# Nanobody mutations against an ArsR/SmtB family transcription factor

Target, an ArsR/SmtB family transcription factor from an unclassified Ligilactobacillus: MAKKKDYGEILPAFHREEKVLKALANRKRQYILTLLCHHRQGMTVGALTKQLGITQPAVSHHLQILRNAQLVTYRRKGLESEYYLTWDVPLRTLISDLQKVGRTK

Starting nanobody, numbered sequentially along its chain: QVQLVESGGGVVQTGDSLMLSCTVSGHTSSIFYMGWFRQTPRKQREFVAAINTVFDSTIYGNSVKGRFTVSRDNAKNMVYLRMNSLKPEDTAVYFCAVSRELLIEPFIKGEYLYWGQGTQVTVSS

A model of the two together, with the target as the first chain:
């Protein structure tokens, strides 16, 4: 019962992961991330806008949320930005922090 | 492992409206496109309309744009085709189809994995 008292890590773990959790908690962003899994070279904002059939500001808004959580980044391709996944580190960190929260006896 | 059943077909007059329904059952959680095609005896299946199940964005064939509306009811696993201002050239068997692909060329029938049996729409002059 008393051999493991790691409650001091629970709230900081949630706080560290807030941006990642908020970014992942949306079906449209999950769709975009899954699309980028199938297009590892990246996709331009124009391609995402055209192929998803939603507005460019809506696509850019979702990509900004994902980028702020370090789940994606971009490179320049001509006059457009090409977005690609960078989620390996953020996902590994999330898994580690959730394990700290979910640990029970 | 997905079954599709169309309904709502019939005989109508030029200028009338009609609504087709398609019930989608089975393993529906990874269906990302729902669409409608139509077939006349002398032509290959023609793309009519499609809807993305996550973004609810819609795509229409040129011959029906502005007259037809595709929509869906996620709670009932149904897709609809509302057809307004019907013309004799809209006479066809209408098929419901679905795809599990995240991106498709919507007019290409090979992008769709499961198909219904079709419902006849006849528009008399």

Every binding verdict comes from a computed assessment of a predicted structure, not from measurement.

## Around target Y31, L35 and L52

What do the binder mutations S57→H and L102→S do?

Result: They are predicted to impair binding greatly, and no reliable complex emerges. Binder S57 originally hydrogen-bonds to the target's L52 backbone, while L102 rests against target Y31, T34 and L35. Histidine may crowd the first site, and serine offers the second little nonpolar surface.

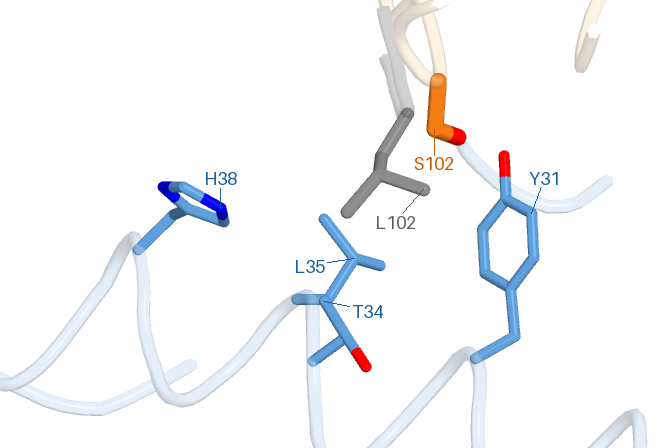
L102→S is overlaid on the earlier pose, old side chain gray and new orange, with target Y31, T34, L35 and H38 in blue. These views use one predicted model apiece and draw its polar contacts as dashes; the text follows the consensus of the predictions, so the two can differ.

How does a variant with V54→L, S57→I and L103→P fare?

Result: It is computed to be strongly unfavorable, with no dependable placement. Isoleucine lacks the hydroxyl of S57, and leucine may overfill the space V54 occupies beside target R27, K28 and Y31. The leucine touching target L35 and Q51 also goes, so the cause is unresolved.

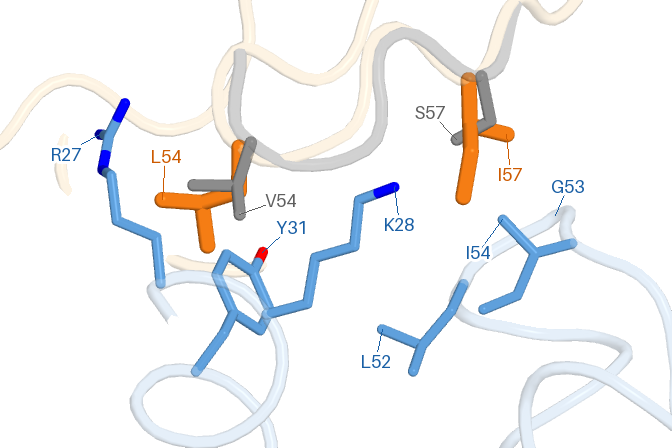
S57→I and V54→L are superimposed on the earlier pose near target R27, K28, Y31 and L52.

What follows from Y33→W, L102→W and L103→W?

Result: The trio is predicted to impair binding severely, leaving the docking uncertain. Both original leucines lie against target L35, where two bulky indole rings may not fit.

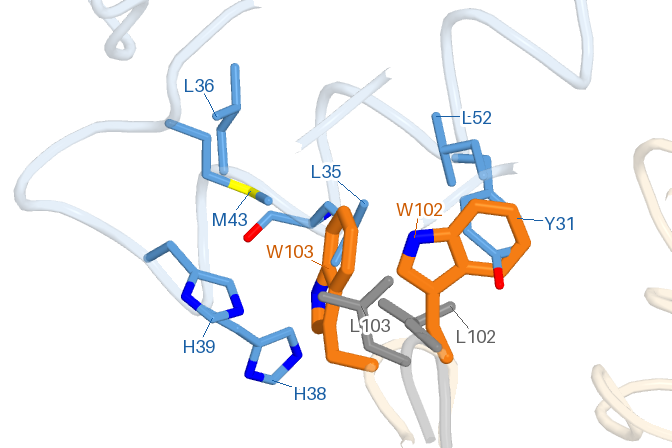
L102→W and L103→W appear on the earlier pose beside target Y31, L35 and H38.

What about Y33→H, F55→D and L102→M?

Result: This variant is computed to be highly unfavorable and has no trustworthy pose. Binder F55 normally nestles among target K28, Y31, L52 and I54. Aspartate plausibly puts a charge into largely nonpolar surroundings, though the other mutations may contribute.

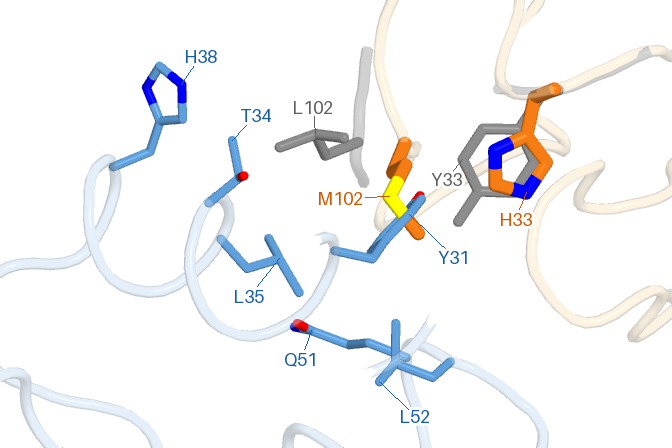
L102→M and Y33→H are laid over the earlier pose near target Y31, L35 and Q51.

How do N52→T, F55→L and L102→G compare with the start?

Result: They are predicted to impair binding sharply, and their contacts cannot be assigned. Each shrinks a binder residue that engages target Y31, whether by hydrogen bonding, packing or both.

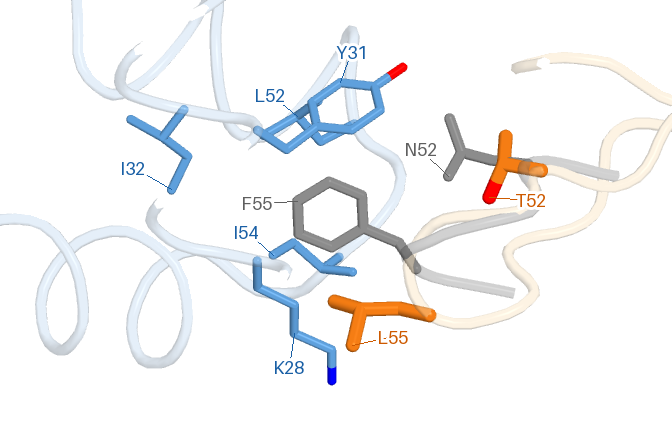
F55→L and N52→T are mapped onto the earlier pose by target K28, Y31 and L52.

What happens with Y33→H and F55→I?

Result: The pair is computed to be very unfavorable, without a settled binding mode. Binder Y33 only grazes target Y31 and Q51, making loss of the well-surrounded F55 ring the likelier cause. The starting nanobody remains the working design.

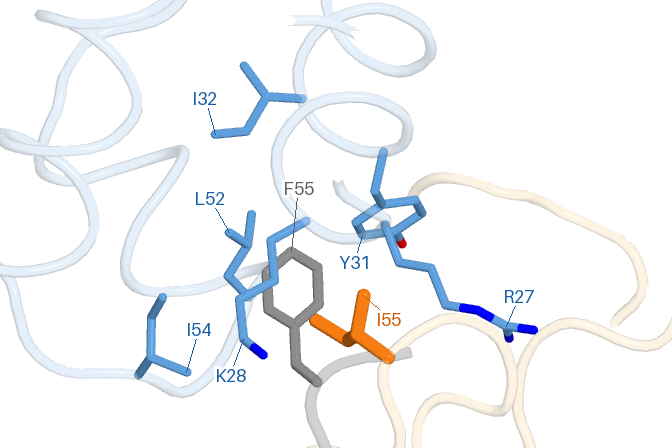
F55→I is shown among target K28, Y31, I32, L52 and I54.

## CDR2 and CDR3, from target K28 to Q51

What is the effect of I59→L, L102→V and L103→P?

Result: These mutations are predicted to improve binding, and all enter the working design. Binder L59 reaches target Q51, where I59 had no steady partner. V102 still lies against target Y31, T34 and L35, but also meets H38 and moves its backbone hydrogen bond there from Y31. P103 gives up the leucine's packing against target L35 and Q51.

Meanwhile, binder I104 gains contact with target H38 and a backbone hydrogen bond to H39, and binder Y33 bonds to the target's Q51 backbone. Valine and proline restrict backbone shape, so they may reposition CDR3 toward the histidines, although no mutation is isolated.

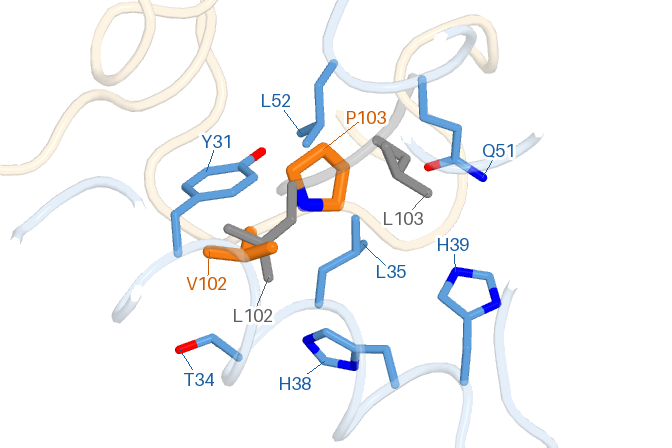
L102→V and L103→P are drawn with target Y31, L35, H38, H39 and Q51.

How does this working design respond to F55→I and V102→R?

Result: The change is computed to be strongly unfavorable, and no credible complex results. Isoleucine removes the ring that now also touches target I32, while arginine's long, charged chain may fit poorly where valine meets target Y31 and L35.

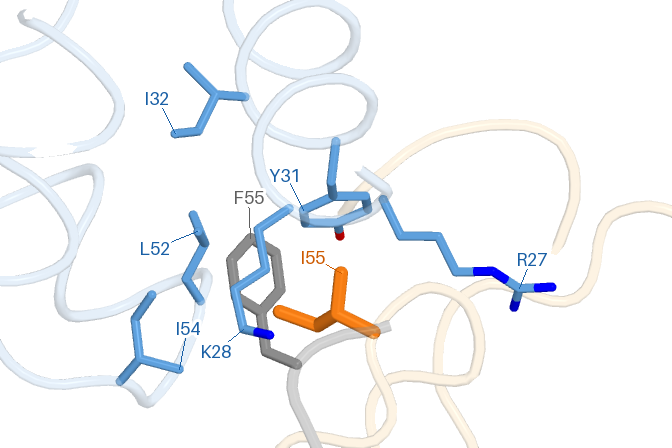
F55→I appears beside target K28, Y31, I32, L52 and I54.

What do E105→D and P106→V do?

Result: They are computed to be favorable, and both are kept. Binder E105 only skims target H39 and Q51, whereas the shorter D105 hydrogen-bonds to Q51. V106 preserves proline's contact with that glutamine and adds a backbone hydrogen bond, possibly through the amide hydrogen that proline lacks. Binder L59 also picks up target G53, while N52 loses its bond to target Y31.

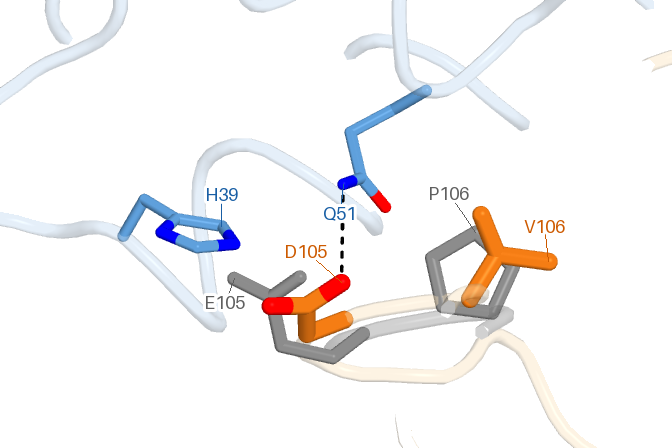
P106→V and E105→D are shown with target H39 and Q51.

What comes of F55→Q and F107→Y?

Result: Together they are predicted to impair binding greatly, with the pose left in doubt. Polar glutamine probably suits the target patch around I32, L52 and I54 poorly. The effect of adding a hydroxyl to binder F107, which leans on target K50, cannot be separated.

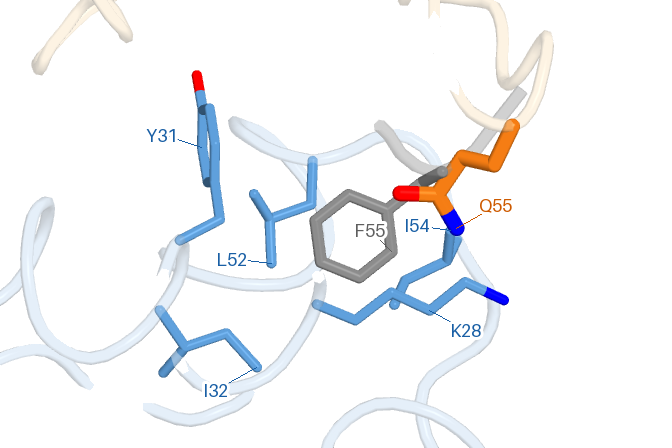
F55→Q is overlaid on the earlier pose among target Y31, I32, L52 and I54.

## Target Y31 and the K50 to I54 stretch

How does the variant carrying Y33→H and L59→I fare?

Result: It is predicted to improve binding greatly and becomes the working design. Binder position 33 trades its hydrogen bond to the target's Q51 backbone for one to target Y31. Binder N52 regains its bond to that tyrosine and also sits against it. The restored I59 contacts target L52 and G53 instead of Q51 and G53. Binder F32 and V102 lose packing with target Y31 and H38, respectively.

The smaller histidine may let polar groups gather around target Y31. Its earlier appearances both accompany F55 mutations, which could mask a benefit.

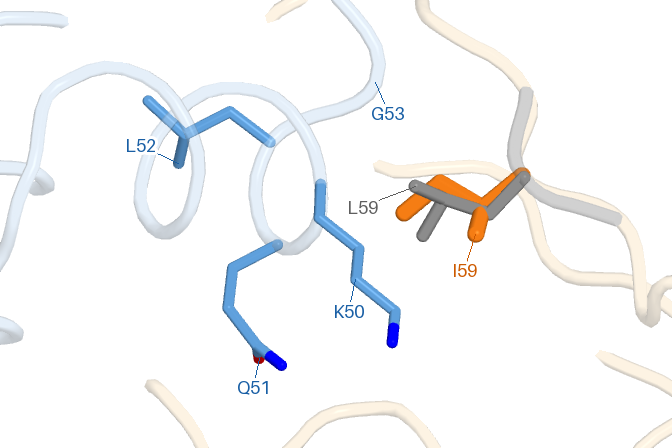
L59→I is drawn beside target K50, Q51, L52 and G53.

What results from I59→M and F107→R?

Result: This pair is computed to be highly unfavorable. Binder M59 meets target Q51 rather than L52 and G53, and R107 loses the contact with target K50, perhaps through like-charge repulsion. Binder D105 and V106 both release target Q51, and a new backbone bond to it from I104 apparently cannot compensate.

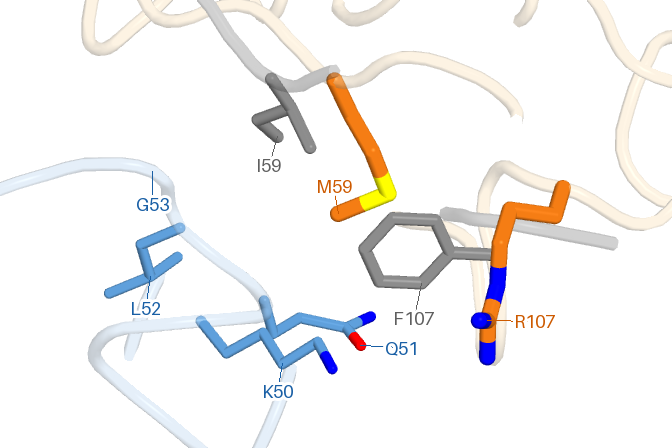
I59→M and F107→R appear with target K50, Q51, L52 and G53.

What about H33→Y, T58→N and D105→G?

Result: The combination is predicted to impair binding severely. Glycine forfeits the hydrogen bond to target Q51, while binder position 58 stays peripheral. Binder Y33 keeps the bond to target Y31 and, along with P103, now presses against it. However, binder N52 and V102 lose their packing there, and V102 also leaves target L35, suggesting that the larger ring may displace its neighbors.

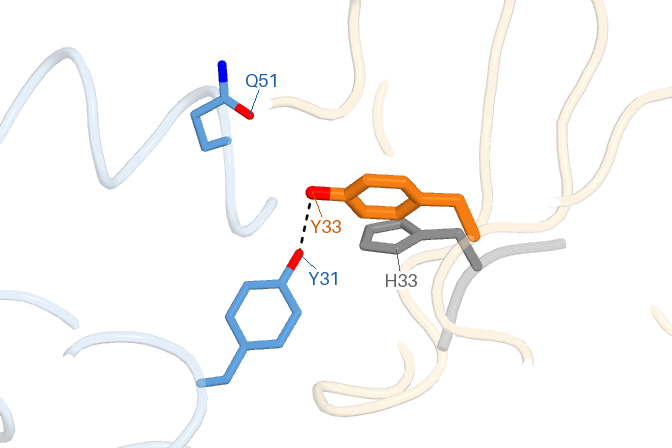
H33→Y is shown with target Y31 and Q51.

How do I59→D and P103→I perform?

Result: They are computed to be very unfavorable, yielding no reliable placement. Aspartate puts a charge where isoleucine covers target L52 and G53. Binder P103 hardly meets the target, but replacing it may loosen CDR3.

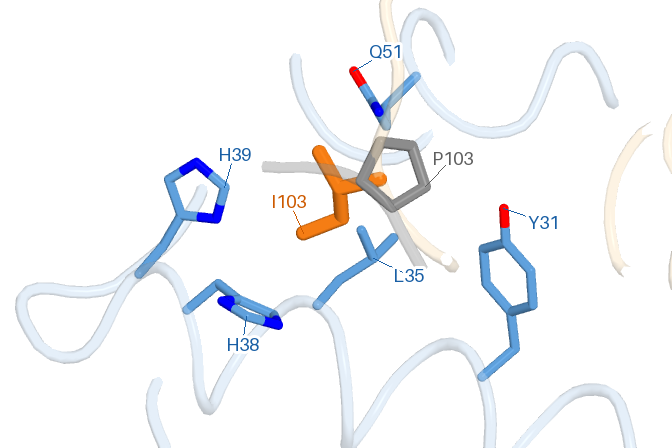
P103→I is drawn near target Y31, L35, H38 and H39.

What happens with F55→D, I59→D and I104→A?

Result: These mutations are predicted to impair binding sharply, and the docking is unresolved. Two hydrophobic side chains flanking target L52 become carboxylates, which are costly to bury, and alanine offers target H38 less surface.

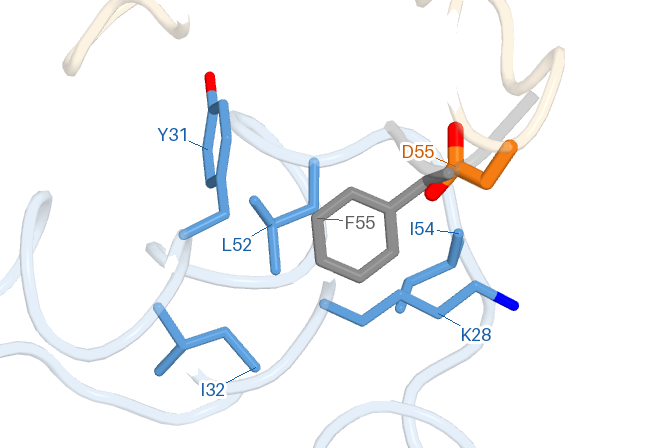
F55→D is superimposed on the earlier pose beside target K28, Y31, L52 and I54.

What do H33→R and S57→T do?

Result: The variant is computed to be strongly unfavorable. Binder R33 keeps the hydrogen bond to target Y31 and adds one to the Q51 backbone, while T57 retains serine's contacts. Packing is lost between binder N52 and target Y31, and between binder I59 and target L52. Crowding is possible, but the contacts do not fully explain so large a drop.

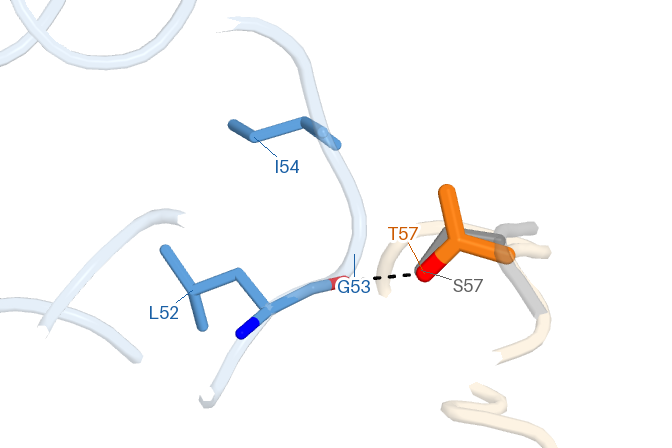
S57→T appears beside target L52, G53 and I54.

## The whole interface

The best design carries Y33→H, L102→V, L103→P, E105→D and P106→V, which together are predicted to improve binding greatly over the start.

Its sequence: QVQLVESGGGVVQTGDSLMLSCTVSGHTSSIFHMGWFRQTPRKQREFVAAINTVFDSTIYGNSVKGRFTVSRDNAKNMVYLRMNSLKPEDTAVYFCAVSREVPIDVFIKGEYLYWGQGTQVTVSS

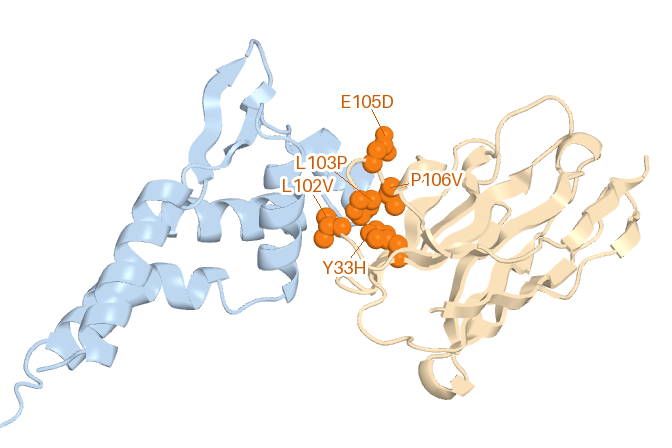
The final complex shows the target in pale blue and the binder in pale orange, with side chains that differ from the start as orange spheres.

The predictions favor surrounding target Y31 with compact hydrogen-bonding partners, binder H33 and N52, and with nonpolar V54, F55 and V102. Aromatic F55 looks especially important: every variant replacing it is computed to be far worse, although none changes it alone. Along target L52 and G53, the preferred pairing is small, polar S57 with branched, hydrophobic I59.

In CDR3, the models favor V102, P103 and I104 near target H38 and H39, hydrogen bonds from D105 and the V106 backbone to target Q51, and aromatic F107 against target K50. They disfavor variants that put charge at binder positions 55, 59, 102 or 107, enlarge 33 or 57, place tryptophans at 102 and 103, or remove the side chain at 105.